Q: What chemical problem does this dynein light chain from Digenea pose for a nanobody?

A: The site is mostly helical, with acidic and basic side chains set among hydrophobic and aromatic ones. A binder has to cover the greasy parts while giving any charge it buries a partner. All structures and binding effects here are computed estimates that only experiments could confirm.

Q: The target, possibly one domain of the protein, is: MLQESNQKEYLQSDMNGQMRRTVLELCGEAFRLFRVEKDIASYVREGMRTQYPGIWHCIVGEKFGSAVSYESNTFINFYFDRYGILLFKAG

The starting nanobody is: QVQLVESGGGLVQAGGSLRLSCAASGSISSFGYVGWYRQAPGKQREVVATSIRGMSPGYADSVKGRFTISRDNDKNTVDLQMNNLKPEDTADYYCRAARGPSAYSGNNYWGQGTQVTVSS

Structure prediction before any mutation:
């Protein structure tokens, strides 16, 4: 399901449905608890790493370009509120 | 095996203070994640504060500035100091702990809860 905003609609992912639901739940908690982008990214990355073993990376910011290589079925890039979130497994 | 026990709940008038404590049967310092949650009647359980090793404390907006989470290694507890309490803070309060830095690890534990009632 695409995430809606007044200014941007963006979702790019090859994750399965369960993994996407996990990401959204982690993001919901992270934005409830933290406001600094680094803390939000740390919370989400650690949550993913404990449920899906491997080396995970997460970037959170309002505006950024990105180009990354990632393991199949582990990539998501979307907006949550006004923040862009890039999360993937690589390593 | 691991047991978490909350204490410090009770009845308090609006504007008052309470201090909740979460004690573990083992060392609380072995848990990278400790969070305080609450559940008001008819509502879903929600996280209100977190103490995660290596991160600043996290707080829900509804309690920020009024609640403070802290670890007390001498008493082997993770405490929630609740100041300027409001009737909206009335709920069962639960401690949750996990060995790793996330609540979503498979090895996490819940306490049985302590009731906080804030009268107007």
């Amino acid at each position: 399901m695409l995430q809606e905003s007044n200014q941007k609609e963006y979702l790019q992912s090859d994750m399965n449905g369960q993994m996407r639901r996990t990401v959204l739940e982690l993001c919901g908690e992270a934005f409830r608890l933290f406001r600094v982008e680094k803390d939000i990214a740390s919370y989400v990355r650690e949550g993913m790493r404990t449920q899906y073993p491997g080396i995970w990376h997460c970037i959170v910011g309002e505006k950024f370009g990105s180009a990354v290589s990632y393991e199949s079925n582990t990539f998501i890039n979307f907006y949550f509120d006004r923040y862009g979130i890039l999360l993937f497994k690589a390593g | 095996q691991v047991q978490l026990v909350e204490s410090g709940g009770g009845l308090v008038q609006a504007g008052g203070s309470l201090r909740l404590s979460c004690a573990a049967s083992g060392s609380i310092s072995s848990f990278g994640y400790v969070g305080w949650y609450r559940q008001a009647p008819g509502k879903q359980r929600e996280v209100v504060a977190t103490s995660i090793r290596g991160m600043s404390p996290g707080y829900a907006d509804s309690v920020k500035g009024r609640f403070t989470i802290s670890r007390d290694n001498d008493k082997n507890t993770v405490d929630l100091q609740m100041n300027n309490l409001k009737p909206e803070d009335t709920a069962d309060y639960y401690c949750r702990a996990a060995r790793g830095p996330s609540a979503y690890s498979g090895n996490n534990y819940w306490g049985q809860g302590t009731q906080v009632t804030v009268s107007s």

Numbering is sequential along each chain, with no antibody scheme. What does the binder substitution Ser102Thr in CDR3 do?

A: The starting design has no reliable pose, so no contacts can be assigned to Ser102 or any of its other residues. The mutant is predicted to impair binding. Threonine adds a methyl group, but the pose stays uncertain and offers no explanation.

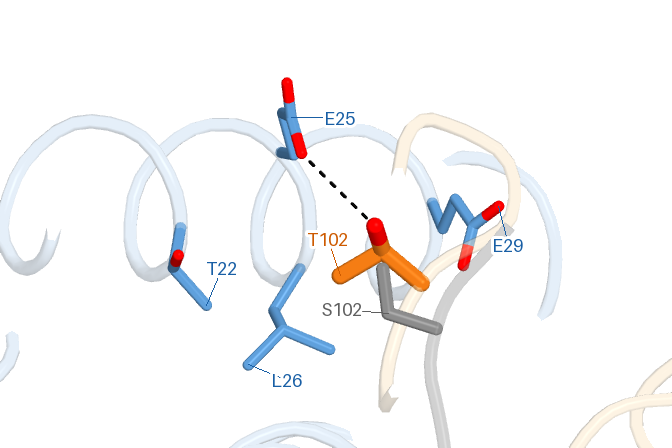
Ser102Thr near target Thr22, Glu25, Leu26 and Glu29, with the old side chain gray, the new one orange and target residues blue. The close-ups each come from a single predicted structure, whose polar contacts are dashed; a bond that most other predictions lack is treated as absent in the text.

Q: What about Gly58Ile/Tyr104Phe, in CDR2 and CDR3?

A: The modelled interface deteriorates. One substitution restricts a flexible backbone and the other removes a hydroxyl, but without a settled pose neither can be singled out.

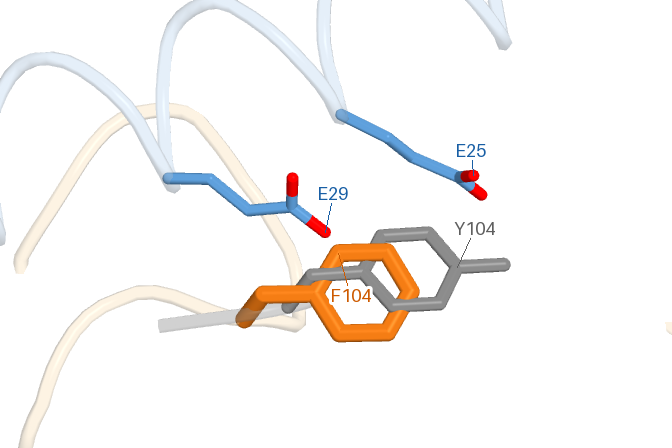
Tyr104Phe near target Glu25 and Glu29.

Q: And Ser56Ala/Pro57His, side by side in CDR2?

A: This pair is predicted to impair binding. Replacing proline may loosen the loop, though the binder's placement is too uncertain to tell.

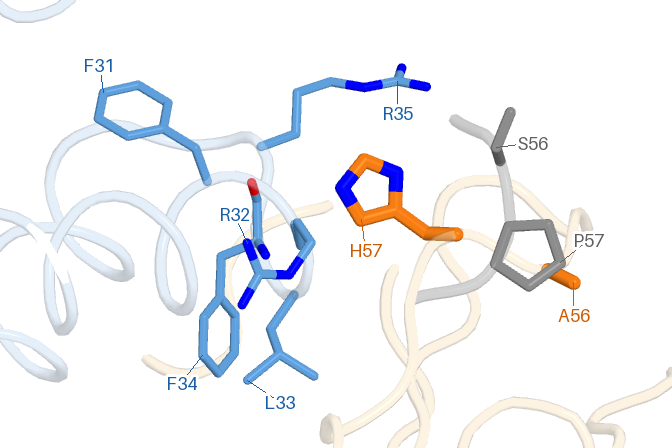
Ser56Ala/Pro57His near target Phe31, Arg32, Leu33, Phe34 and Arg35.

Q: Thr50Phe/Ser105Tyr puts aromatic rings into the binder's CDR2 and CDR3. How does it fare?

A: The modelled interface gets worse. Large rings can bury plenty of surface, but these bring no dependable docking.

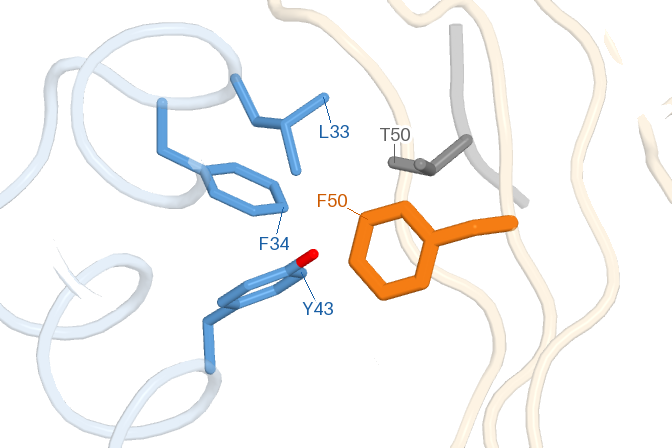
Binder Thr50Phe near target Leu33, Phe34 and Tyr43.

Q: What does Gly58Asp do alone?

A: It is predicted to impair binding. Aspartate adds charge and limits backbone freedom, and the unresolved pose cannot show whether either matters.

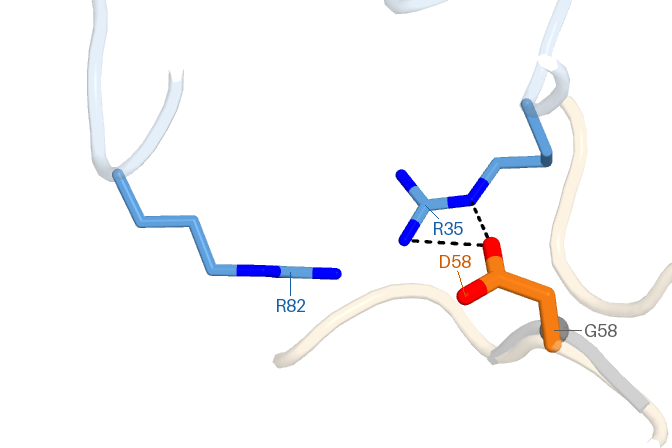
Gly58Asp near target Arg35 and Arg82.

Q: What happens with Pro57Asp/Ser102Thr?

A: Again the modelled interface deteriorates, with no firm placement. Ser102Thr is unfavorable alone, so the aspartate's own effect is unclear.

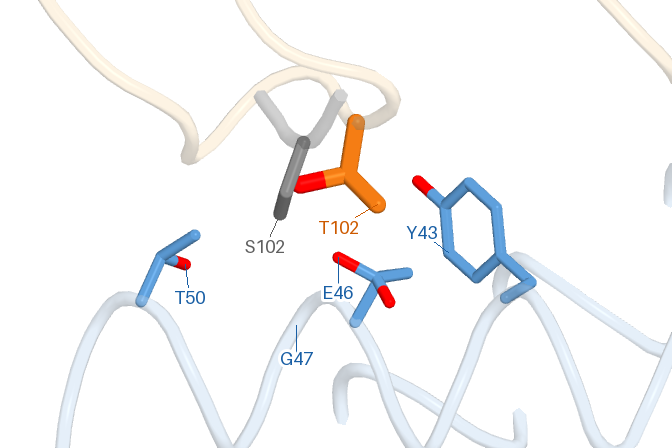
Ser102Thr near target Tyr43, Glu46, Gly47 and Thr50.

Q: How about Tyr59Gln in CDR2?

A: Predicted binding is essentially unchanged, and the starting design remains the current lead. Gln59 does form a backbone-to-backbone hydrogen bond with target Leu33, but that bond requires no particular side chain.

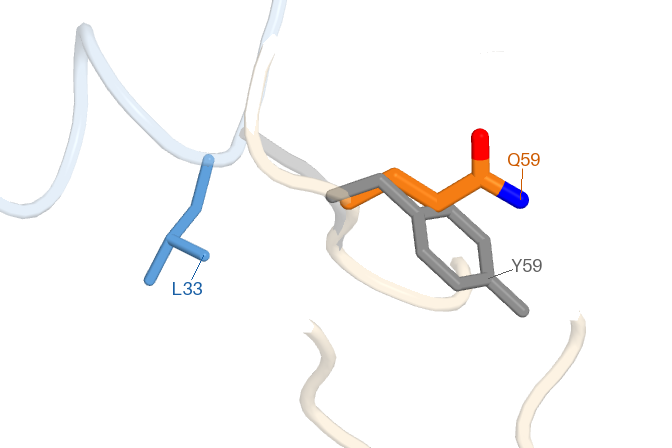
Tyr59Gln beside target Leu33.

Q: And Met55Val/Tyr59Met, both in CDR2?

A: Together they are predicted to impair binding. Valine is shorter than methionine, and methionine lacks tyrosine's ring, but no reliable contacts link either difference to the result.

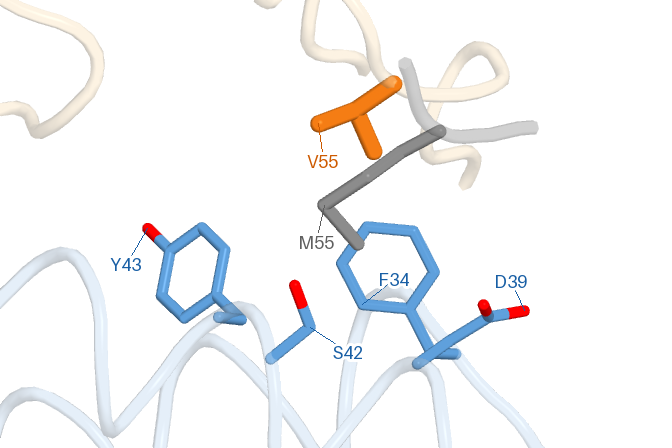
Met55Val near target Phe34, Asp39, Ser42 and Tyr43.

Q: What if position 59 takes a larger ring, with Tyr59Trp?

A: The modelled interface deteriorates. The pose is again undefined, so the reason is open.

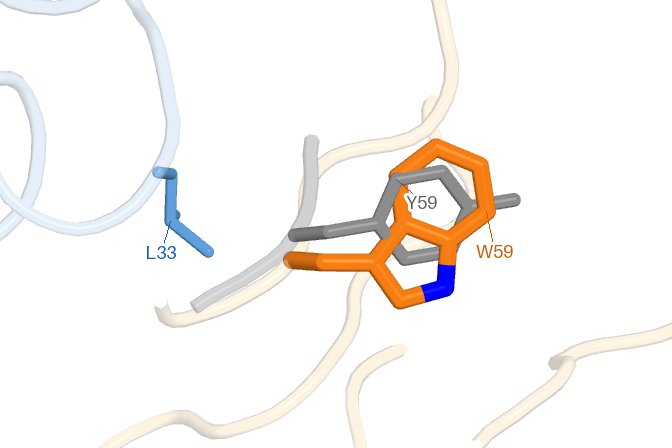
Tyr59Trp near target Leu33.

Q: What comes of Tyr33Ser/Gly58Glu, in CDR1 and CDR2?

A: The mutant is predicted to impair binding. It gives up a ring and gains an acid without finding a consistent position on the target. The starting design is still the current lead.

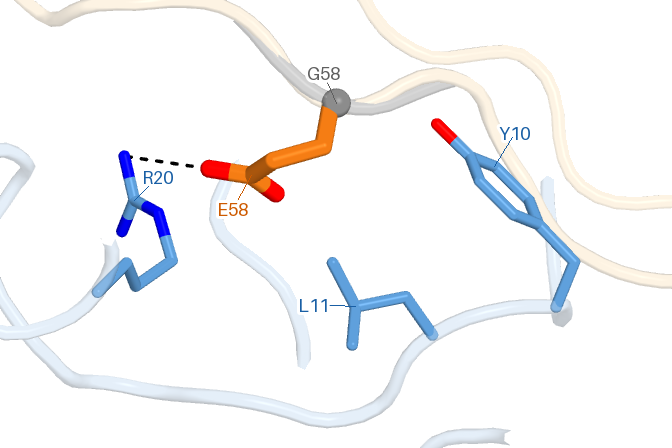
Gly58Glu near target Tyr10, Leu11 and Arg20.

Q: What does Ala98Thr/Ser105Arg do in CDR3?

A: The modelled interface improves, and this mutant becomes the current lead. A pose emerges in which Thr98 just grazes target Thr50, while Arg105 has no consistent partner. Such sparse contacts do not explain the gain. An effect on loop shape is possible, and neither substitution can take the credit alone.

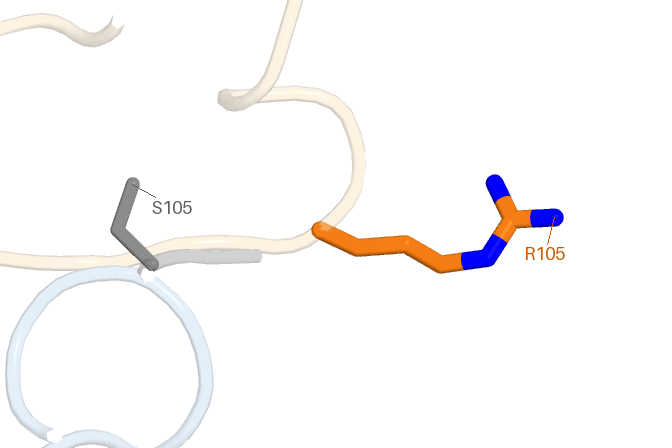
Ser105Arg, with no target residue close enough to be drawn.

Q: On that background, what about Gly58Ile/Tyr59Ile?

A: In the current lead, Gly58 brushes target Leu33 and Phe34, and the Tyr59 backbone hydrogen-bonds to the backbone of Leu33. The pair is predicted to impair binding severely. The defined pose is lost, perhaps because adjacent branched side chains crowd or distort a stretch whose main chain lies close to the target.

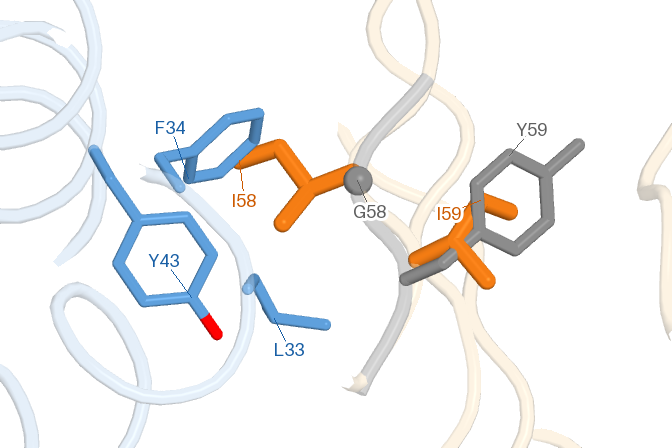
Gly58Ile/Tyr59Ile laid onto the earlier pose, near target Leu33, Phe34 and Tyr43.

Q: And Gly58Phe by itself?

A: This replaces the same glycine, lying lightly against target Leu33 and Phe34. The modelled interface deteriorates sharply, leaving no trustworthy pose. Every mutant with isoleucine, aspartate, glutamate or phenylalanine here fares worse, and aspartate and phenylalanine do so alone. That suggests the position needs glycine's small size or backbone freedom.

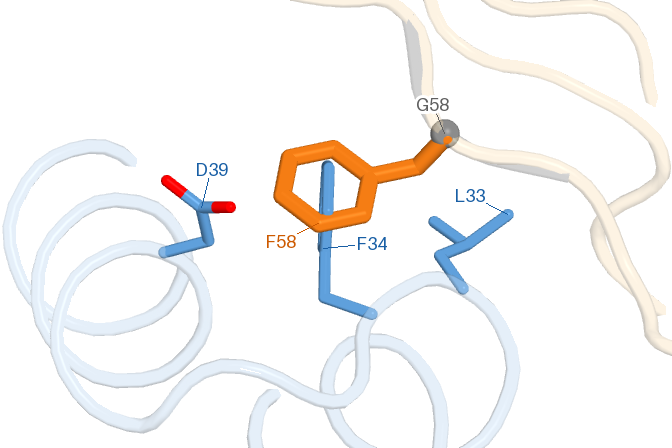
Gly58Phe laid onto the earlier pose, near target Leu33, Phe34 and Asp39.

Q: What happens in CDR1 with Gly32Ala/Tyr33Lys?

A: Gly32 has no steady contact, while Tyr33 packs against target Tyr43 and hydrogen-bonds to it. The mutant is predicted to improve binding greatly and becomes the current lead.

Ala32 rests against target Thr50. Lys33 forms a salt bridge with target Glu29 and retains a hydrogen bond to Tyr43. Elsewhere, binder Thr50 gains a hydrogen bond to target Tyr43, and binder Met55 trades contact with target Asp39 for Glu46. Binder Lys64 also comes near target Arg35, a potentially repulsive pairing. The gain plausibly reflects a positive charge reaching an acidic spot together with a methyl group adding packing, though their shares cannot be separated.

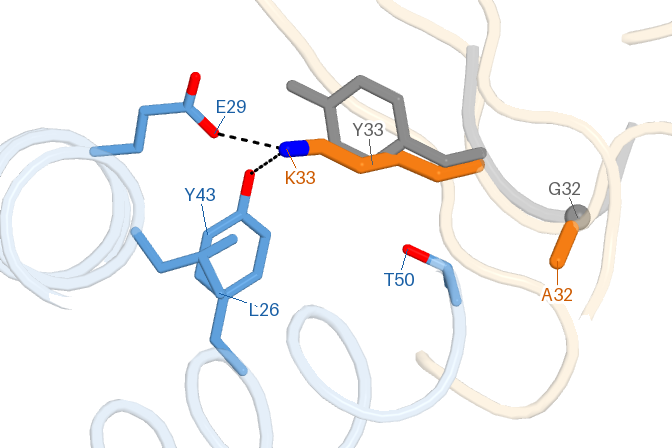
Gly32Ala/Tyr33Lys near target Leu26, Glu29, Tyr43 and Thr50.

Q: What does Arg105Gly do in CDR3?

A: In the current lead, Arg105 hydrogen-bonds to target Gln18. With glycine the modelled interface improves, so this mutant takes over as the current lead.

Gly105 only skims target Gln18, Gln51 and Tyr52, but its neighbors Ser102 and Gly106 gain backbone hydrogen bonds to target Gln51. Binder Lys33 exchanges its bond to target Tyr43 for packing against target Thr50, and binder Lys64 is no longer close to target Arg35. Glycine probably lets the loop settle where its main chain can bond, which would outweigh the lost arginine contact.

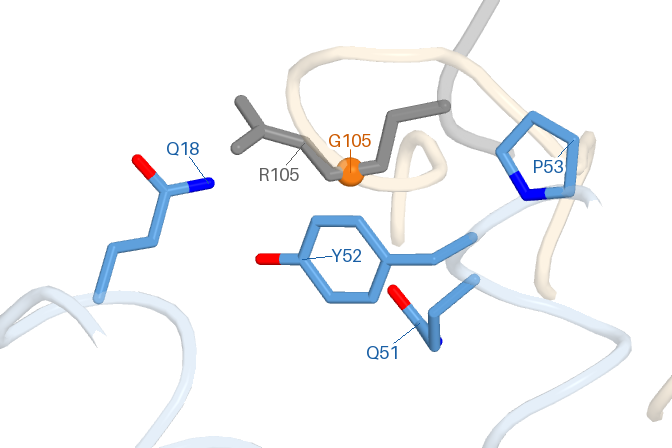
Arg105Gly near target Gln18, Gln51, Tyr52 and Pro53.

Q: What about Ile52Lys/Pro101Val, in CDR2 and CDR3?

A: Binder Ile52 sits against target Tyr43 and Glu46, and Pro101 against target Gln51, Tyr52 and Pro53. A large deterioration of the modelled interface follows, and the pose dissolves. Lysine may put a charge where nonpolar packing is needed, despite the nearby glutamate, while valine removes a ring that may shape CDR3. Either or both could be responsible.

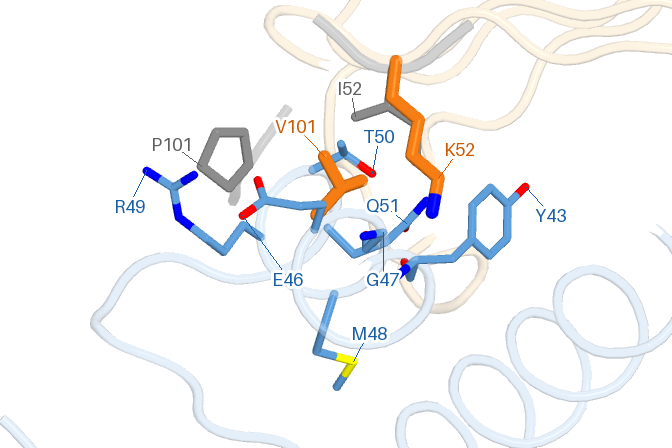
Ile52Lys/Pro101Val laid onto the earlier pose, near target Tyr43, Glu46, Thr50 and Gln51.

Q: And Gly100Ala/Ala103Ser, in CDR3?

A: Gly100 makes slight contact with target Thr50, as Ala103 does with target Tyr52 and Pro53. This mutant is predicted to impair binding, so the current lead stays.

Ala100 gains a backbone-to-backbone hydrogen bond with target Thr50 and packs against Pro53, while Ser103 has no lasting contact. However, binder Ser102 and Gly106 lose their bonds to the backbone of target Gln51, and binder Thr50 now packs against target Tyr43 without hydrogen-bonding to it. The loop seems to buy a local gain at the cost of its wider fit.

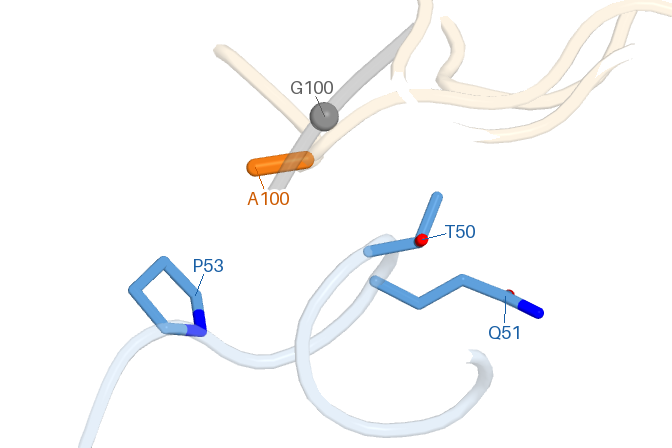
Gly100Ala near target Thr50, Gln51 and Pro53.

Q: Which design comes out best overall?

A: The one carrying Gly32Ala/Tyr33Lys/Ala98Thr/Ser105Gly, with position 105 having passed through arginine. It is predicted to bind far better than the starting nanobody, and its interface is modelled with confidence.

Its sequence is: QVQLVESGGGLVQAGGSLRLSCAASGSISSFAKVGWYRQAPGKQREVVATSIRGMSPGYADSVKGRFTISRDNDKNTVDLQMNNLKPEDTADYYCRATRGPSAYGGNNYWGQGTQVTVSS

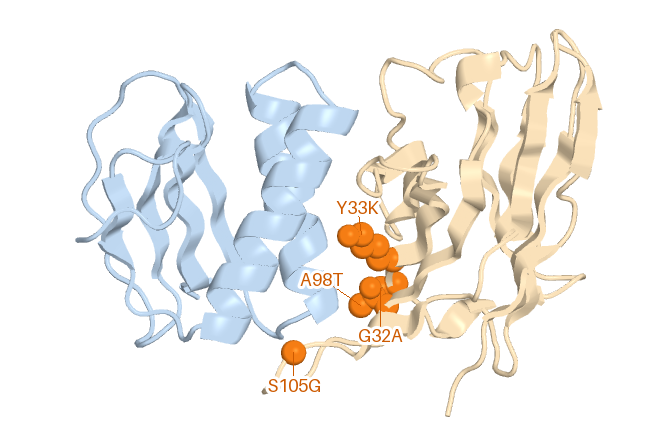
The whole final complex, with the target pale blue, the binder pale orange and side chains that differ from the start as orange spheres.

Q: What does this target want from a binder?

A: The predictions favor positive charge facing its acidic helix. Binder Lys33 pairs with target Glu29, and binder Arg96 with both Glu25 and Glu29. The framework contributes too: binder Tyr37 hydrogen-bonds to Glu29, and binder Asp61 forms a salt bridge with target Arg35.

Beside these charges, they favor close nonpolar packing. Binder Val47 and Thr50 cover target Leu33, with the threonine also hydrogen-bonding to target Tyr43. Binder Ile52 and Met55 lie against target Tyr43 and Glu46, and Met55 extends to Phe34 and Ser42. The small side chains of binder Ala32 and Thr98 fit against target Thr50. Many of these roles are read from the final model without a substitution that isolates them.

In CDR3, the models favor a loop that presents its backbone. Pro101 lies along target Gln51, Tyr52 and Pro53, and glycine at 105 appears to help Ser102 and Gly106 bond to Gln51. Binder Asn108 also bonds to Gln51, and the backbone of binder Tyr104 to target Gln18.

The predictions argue against bulk or negative charge at binder position 58, against replacing Ile52 and Pro101 together with lysine and valine, and against CDR3 substitutions that add a local contact while sacrificing the backbone bonds to target Gln51.